# Mutations in an antibody Fv against a Bacillaceae phage tail protein

The starting design was an antibody Fv modelled against a phage tail protein from Bacillaceae. It lay across a set of target strands, with VL also reaching a helical surface and VH reaching a loop.

Target sequence: MSKLRETILNIKDIKIEKVFVPEWNVEVEVRGLSGAARNRILSKAIDNKGNINFDAMYPDLIVASLFDPELNEPIFKPEVRDAINAKSGKALERISRVAMKLSGLDDGQIDEKVKN

Starting design: VH: EVKLHQSGAELVNPGASVKISCKAPGYNNTNQPDEWVKQRPGHGLEWIGEIKPRKGKTNYNEKFKDKATFTADTSSNTAYMQLSSLTSDDSAVYYCAKGRFYYWGQGTTVTVSS VL: DIELTQSPSSMYASLGERVTITCKASQDISYSVNWFQQKPGKSPKTLIYHAGLLADGVPSRFSGSGSGQDYSLIISSLEFEDMGIYYCLQIRKYPYTFGGGTKLELK

The two are predicted to dock like this:
């Protein structure tokens, strides 16, 4: 069996960050999306002109990325995605930005290494 | 709005114990830790430990595990820290914090007389 | 234990100046850094949480940046009320640890 195959499949490469949400007075665990979840969420959010519908994407990101740090399980089920849209827009956007960053969906910047 | 109110200043004798309270009437998350922090002049800030009120789970900084004891009363939204066997090194301002240190109490000054 | 080294330990700066305070961790803390301001006789006040998120009520001249082991607090244009002591705190691993502080004084 390939040593590279075993190495790659056994590595836990999903990044996790704990974030306090003042609007909810809770700490949540934000996890990067698996490749499958990332592709599924993007496919659903892209319209027939190739534009991304962020209003449709944010609830799906939150459902897929937010975990209870004590129970090690998702905080939300997919059935509540519409109820999530009723929450604070500022909180939803903040959490979604963290989730996108961890999932490689953010237009990240090279901090101190910018050429110009 | 979350507002943390700590009990008042204490002047105590060496060898005694003191119990500091931290009340958070608007903070109803019993799984989020109450944090305790020590500040001495010239020594900066030191994390003492934390308690999760719902089940009383504690995590102590090893440096303070024989000095501090945490308790909590979820019905009154009040956390407590007891300091035992006080010495002059325990003279400090003690803070509680909540929301992963987002919210801070006003501080409680403990002075151990010589 | 994760050690946080703040730099500088003290500094003088002029009104309107851009101020940068750094916090270097002895190991990766993955954005689990808070920044606080403390005025004499007062409790710490949260400025920045999770490395770069601005706390409610904090002026927008404050910002945070960094990743991995290296984090910064930035004041884009220093004001008189910004004098005080600034602390970083890591909450990635027990025991939680504070930086040594940075005393900021007006020139």
């Amino acid at each position: 069996m390939s040593k590279l195959r075993e190495t790659i499949l056994n590595i836990k490469d999903i990044k996790i960050e704990k974030v306090f949400v003042p609007e909810w007075n809770v700490e949540v665990e934000v996890r990067g999306l698996s490749g499958a979840a990332r592709n599924r969420i993007l496919s659903k959010a892209i319209d027939n002109k190739g534009n991304i519908n962020f209003d449709a994407m944010y609830p799906d990101l939150i459902v897929a990325s937010l975990f209870d740090p004590e129970l090690n399980e998702p905080i939300f089920k997919p059935e509540v995605r519409d109820a999530i849209n009723a929450k604070s827009g500022k909180a939803l956007e903040r959490i979604s930005r963290v989730a996108m960053k961890l999932s490689g969906l953010d237009d990240g910047q090279i901090d101190e290494k910018v050429k110009n | 709005e979350v507002k943390l109110h700590q009990s008042g200043a204490e002047l105590v004798n060496p060898g005694a114990s003191v119990k500091i309270s931290c009340k958070a009437p608007g903070y109803n998350n019993t799984n989020q830790p109450d944090e305790w922090v020590k500040q001495r002049p010239g020594h900066g800030l030191e994390w003492i430990g934390e308690i999760k009120p719902r089940k009383g789970k504690t995590n102590y900084n090893e440096k303070f595990k024989d000095k501090a004891t945490f308790t909590a009363d979820t019905s009154s939204n009040t956390a407590y820290m007891q300091l035992s066997s006080l010495t002059s090194d325990d003279s400090a301002v003690y803070y509680c914090a909540k929301g992963r240190f987002y919210y801070w109490g006003q501080g409680t000054t403990v002075t151990v007389s010589s | 234990d994760i050690e946080l080294t703040q730099s500088p330990s003290s500094m003088y700066a002029s009104l309107g100046e851009r101020v940068t305070i750094t916090c270097k961790a002895s190991q990766d803390i993955s954005y689990s850094v808070n920044w606080f301001q403390q005025k004499p006789g007062k409790s710490p006040k949260t400025l920045i949480y999770h490395a770069g998120l601005l706390a409610d009520g904090v002026p927008s001249r404050f910002s945070g940046s960094g990743s991995g082991q290296d984090y910064s607090l930035i004041i884009s244009s220093l004001e008189f009320e910004d004098m005080g002591i600034y602390y970083c705190l890591q909450i990635r691993k027990y025991p939680y640890t504070f930086g040594g502080g940075t005393k900021l004084e007006l020139k």

All structures and binding effects described here came from computation, not experiment. Numbering is sequential along each chain. Binder residues carry the prefix VH or VL, and unprefixed residues belong to the target.

In CDR-H3, VH Y102 rested against F20 and P22, VH Y103 also touched F20, and VH R100 formed a salt bridge with E27. The framework residue VL Y49 met P22 and hydrogen-bonded to R94. CDR-H1 ran along N25 to E27, while VL H50 lay against E17 and V19. On the helical surface, VL Y31 contacted K101 and VL L53 contacted R94. Further salt bridges joined VH K52 to E70 and VL D56 to K90.

Each design was made from, and compared with, the best one so far, called the reference.

## Design 1: VH Y102W

The mutation VH Y102W gave a far poorer predicted binder and was dropped. The tyrosine had fitted against F20 and P22, but with tryptophan the Fv could not be placed reliably. The larger ring may not have suited that surface.

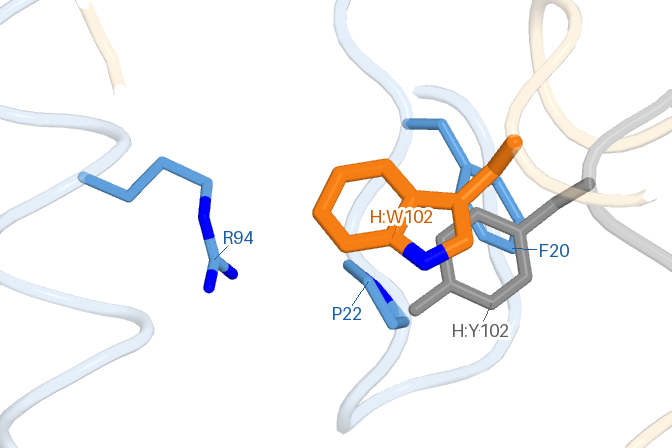
VH Y102W is shown with F20, P22 and R94, with the old side chain gray, the new one orange and target residues blue. Dashes in these pictures mark polar contacts in a single prediction; some don't hold up in repeat predictions, and the text doesn't count them.

## Design 2: VH K52R, VL Y31F and VL D56Q

Combining VH K52R, VL Y31F and VL D56Q left predicted affinity about the same, and the reference stood. Phenylalanine preserved the packing against K101, while the salt bridges to E70 and K90 both disappeared. Those ion pairs may have contributed little, as is common where water competes for the charges.

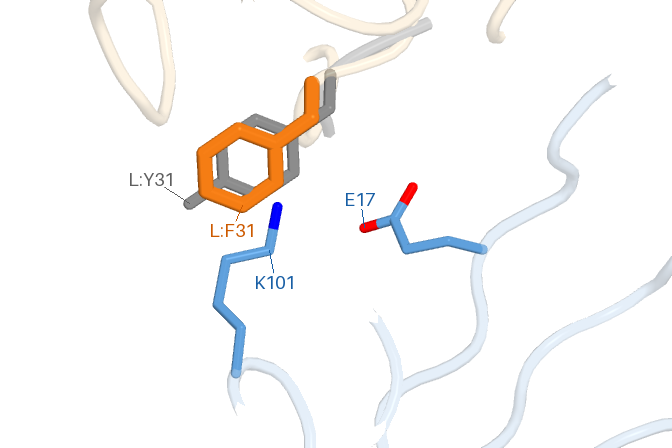
VL Y31F is shown with E17 and K101.

## Design 3: VL G52D

Predicted affinity increased with VL G52D, and this design became the reference. The CDR-L2 glycine had made no lasting contact, whereas aspartate formed a salt bridge with K101. VH R100 also gained packing against K18. A carboxylate plausibly suited this helical surface, with its lysines and arginine.

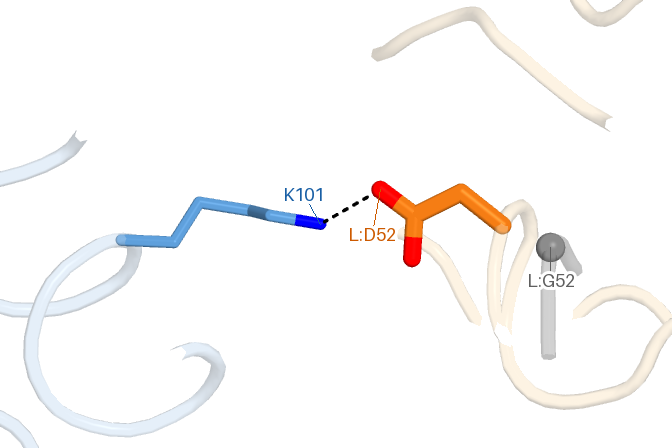
VL G52D is shown with K101.

## Design 4: VH Y102F and VL D52N

Together, VH Y102F and VL D52N were predicted to be very harmful, and neither was kept. No dependable binding pose emerged. One mutation removed the hydroxyl from the ring beside F20 and P22, and the other removed the charge paired with K101. Either could have been responsible.

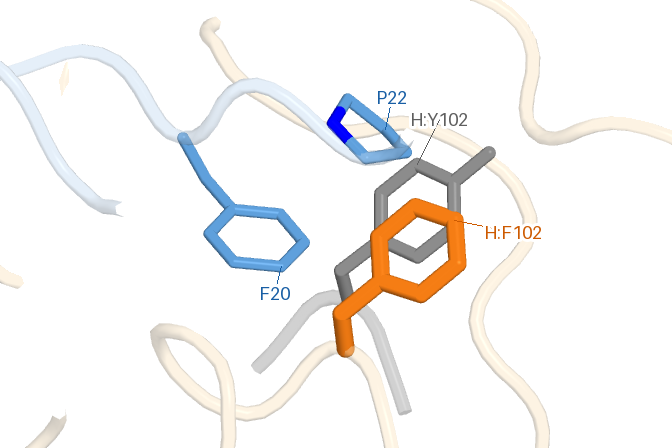
VH Y102F is shown with F20 and P22.

## Design 5: VH Y102N and VL L53I

The design carrying VH Y102N and VL L53I was far inferior by the score and was discarded. Its placement was too uncertain to assign contacts. A small polar amide probably replaced the ring against F20 and P22 poorly, although the altered branching beside R94 may also have mattered.

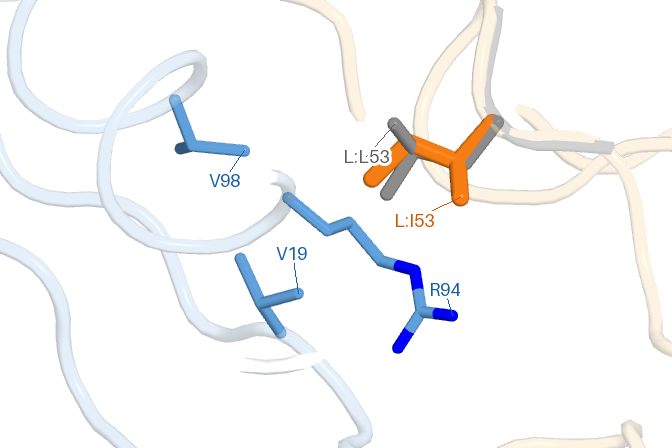
VL L53I is shown with V19, R94 and V98, with the variant laid onto the earlier design's pose.

## Design 6: VH P33I and VH R100L

With VH P33I and VH R100L, the Fv was a better predicted binder, and both mutations were carried forward. The CDR-H1 proline had only grazed E27. Isoleucine packed against it and hydrogen-bonded to it through the backbone, plausibly using the NH that proline lacks.

The leucine gave up arginine's salt bridge to E27 and hydrogen bond to the K18 backbone. It kept the packing against K18, F20 and E27, added V19, and bonded to E27 through its own backbone. Elsewhere, VH N31 gained a backbone pairing with E27, while the E70 salt bridge and the bond from VL Y49 to R94 were among the losses. Closer engagement of the strands may have outweighed these, though neither mutation was tested alone.

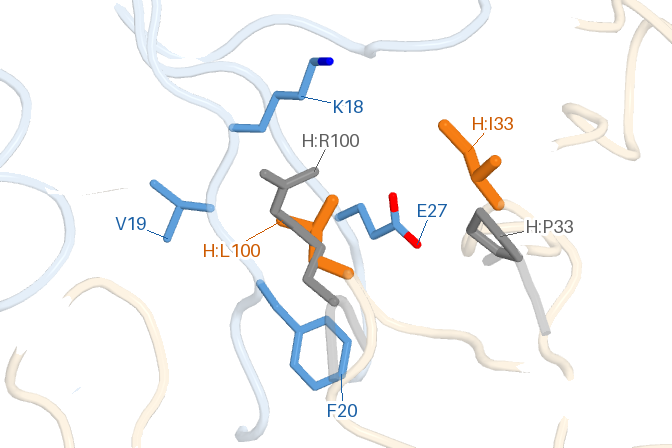
VH R100L and VH P33I are shown with K18, V19, F20 and E27.

## Design 7: VL S30V and VL Y96K

The pair VL S30V and VL Y96K was predicted to be harmless but brought no gain, so it was not adopted. Valine exchanged a hydrogen bond to E17 for packing against K15 and E17. In CDR-L3, lysine lost the tyrosine's hydrogen bond to K18. The new packing may have offset the lost bonds.

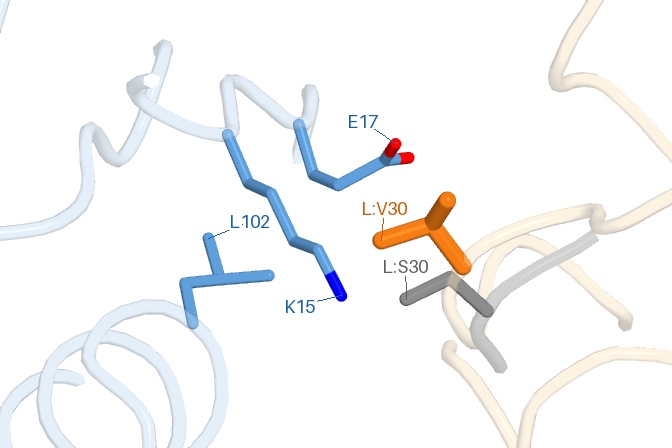
VL S30V is shown with K15, E17 and L102.

## Design 8: VL H50L

Predicted affinity decreased sharply with VL H50L, so the histidine stayed. It had hydrogen-bonded to E17, whereas leucine leaned against R94. VL S32 and VL R92 picked up polar contacts with E17, yet these did not rescue the design. This position between strand and helix seemed to need histidine's polarity, its flat shape, or both.

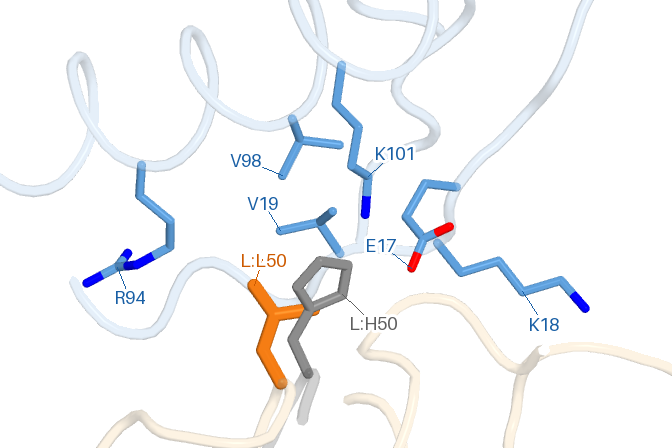
VL H50L is shown with E17, K18, V19, R94, V98 and K101.

## Design 9: VH L100N and VH Y102S

Introducing VH L100N and VH Y102S made a poorer predicted binder, which was set aside. Asparagine made hydrogen bonds with K18 and E27 but lost leucine's broad packing. Serine still touched F20 but no longer reached P22, and VL Y49 lost P22 as well. Polar contacts apparently did not make up for the lost nonpolar surface.

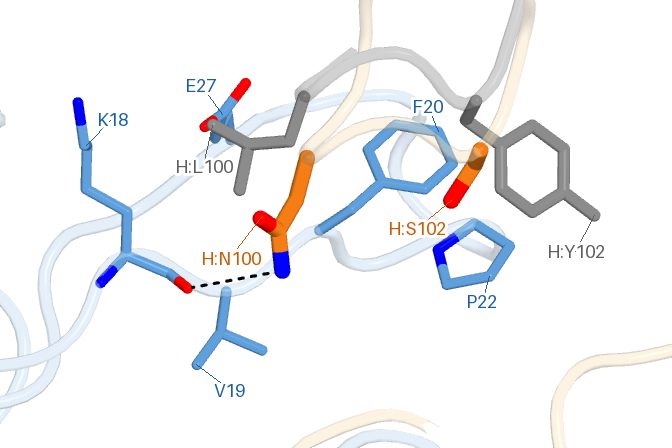
VH L100N and VH Y102S are shown with K18, V19, F20, P22 and E27.

## Design 10: VH P53V and VH Y102L

The combination of VH P53V and VH Y102L was much inferior by the score and was rejected. The complex could not be modelled with confidence. The proline had only brushed E70, so losing the ring against F20 and P22 was the likelier cause, though a change in CDR-H2 shape could not be excluded.

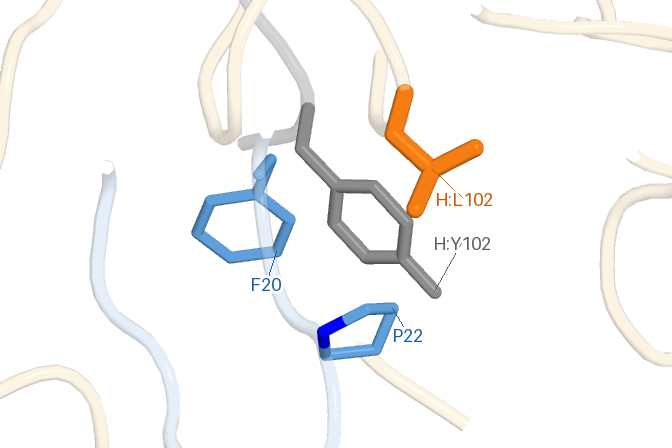
VH Y102L is shown with F20 and P22.

## Design 11: VH I33V, VH R54A and VL Y31F

Predicted affinity was essentially unchanged by VH I33V, VH R54A and VL Y31F, and the reference was retained. Valine kept the backbone hydrogen bond to E27 without the packing, alanine gave up salt bridges with D68 and E70, and phenylalanine still lay against K101. Either the lost contacts mattered little, or gains by VL at V19, R94 and K101 balanced them.

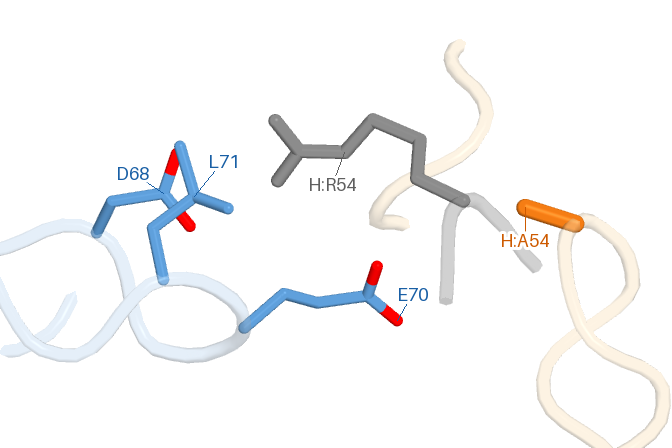
VH R54A is shown with D68, E70 and L71.

## Design 12: VH T30N and VL Y49R

The mutations VH T30N and VL Y49R were jointly predicted to be harmful and went no further. VH position 30 scarcely reached E70 with either residue. The arginine kept contact with P22 and bonded to the F20 backbone, but it brought a positive charge close to R94. Repulsion there was a plausible explanation.

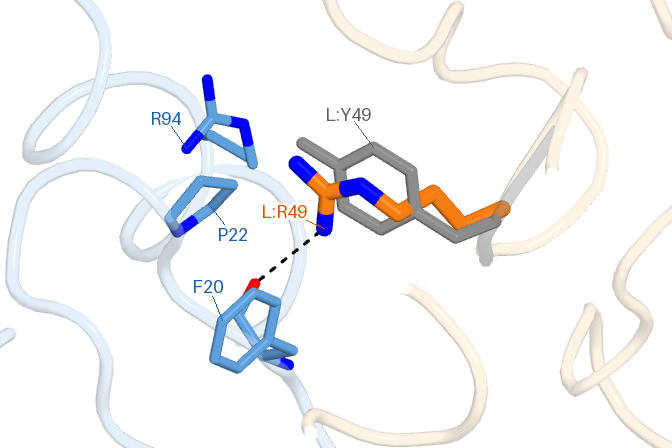
VL Y49R is shown with F20, P22 and R94.

## Design 13: VH N28T, VH K52R and VL S30G

The design with VH N28T, VH K52R and VL S30G was superior by the score and became the reference. VH position 28 stayed out of steady contact. Arginine replaced lysine's hydrogen bond to the P69 backbone with a salt bridge to E70, and VH N31 shifted from V26 and E27 to E70.

Glycine lost serine's hydrogen bond to E17, but neighbouring VL Y31 gained packing and a backbone hydrogen bond there, perhaps because CDR-L1 could bend more freely. No single mutation could be credited, and VH K52R had made no steady contact in design 2.

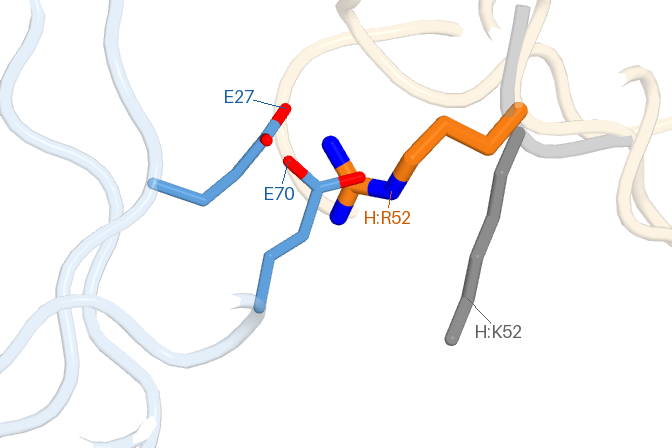
VH K52R is shown with E27 and E70, with the old binder laid onto the new pose.

## Design 14: VH P53M

On its own, VH P53M was predicted to be harmless, with no gain, and proline was kept. Neither residue held a target contact. The salt bridge from VH R52 to E70 disappeared without evident cost, suggesting that it was not essential.

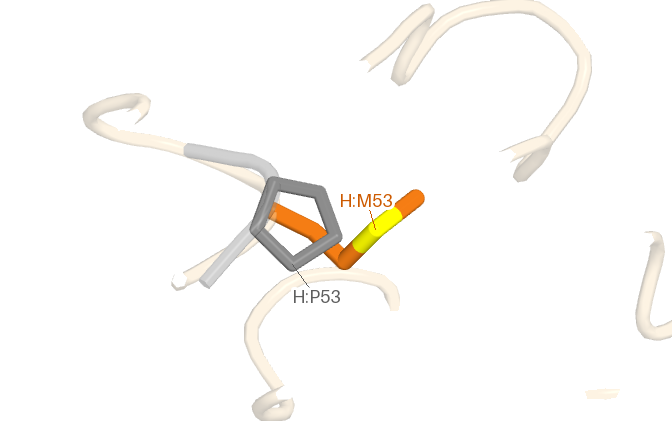
VH P53M is shown with no target residue near enough to draw.

## Design 15: VH T30P and VH R54K

After VH T30P and VH R54K, predicted affinity stayed about level, and the reference did not change. VH position 30 had no stable contact before or after. Lysine lost the arginine's salt bridge to E70, again suggesting that individual ion pairs with this loop counted for little.

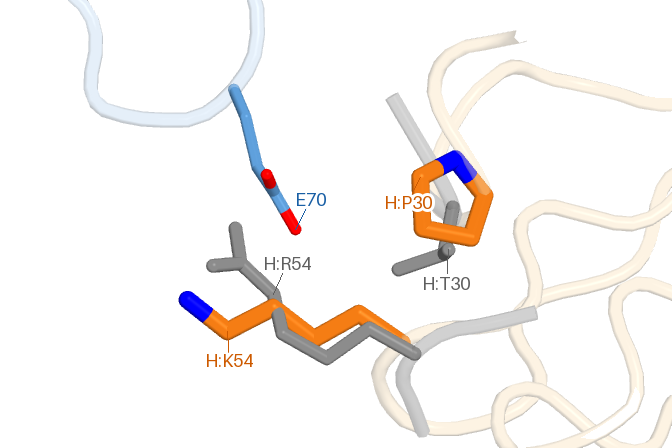
VH R54K and VH T30P are shown with E70.

## The final design

Design 13 was the best overall, a far better predicted binder than the start, with a confidently modelled interface. It carried VH N28T, VH P33I, VH K52R, VH R100L, VL S30G and VL G52D.

Final sequence: VH: EVKLHQSGAELVNPGASVKISCKAPGYTNTNQIDEWVKQRPGHGLEWIGEIRPRKGKTNYNEKFKDKATFTADTSSNTAYMQLSSLTSDDSAVYYCAKGLFYYWGQGTTVTVSS VL: DIELTQSPSSMYASLGERVTITCKASQDIGYSVNWFQQKPGKSPKTLIYHADLLADGVPSRFSGSGSGQDYSLIISSLEFEDMGIYYCLQIRKYPYTFGGGTKLELK

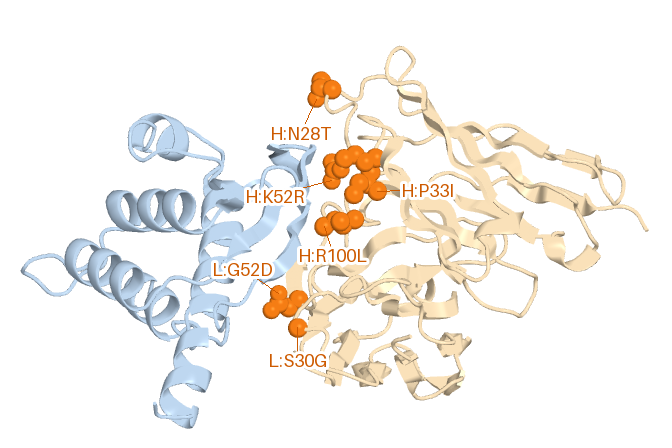
The whole final complex is shown with the target pale blue, the binder pale orange and side chains that differ from the start as orange spheres.

## What this target wants from a binder

The predictions favored aromatic and nonpolar cover over K18 to P22, supplied by VH L100, VH Y102, VH Y103 and VL Y49. Every design that replaced VH Y102 fared worse, although only tryptophan was tested alone. Leucine at VH 100 was favored together with isoleucine at VH 33, though the latter's E27 contacts did not persist in the final model.

On the VL side, the predictions favored histidine at VL 50, beside E17 and V19, and aspartate at VL 52, facing K101. Each was supported by a single mutation. Glycine at VL 30 was favored only as part of a group. Individual salt bridges to E70 and K90 appeared dispensable, as did the hydroxyl of VL Y31.

The changes to avoid, on these predictions, were replacing VH Y102, putting leucine at VL 50, trading CDR-H3 packing for small polar side chains, and probably placing a positive charge beside R94.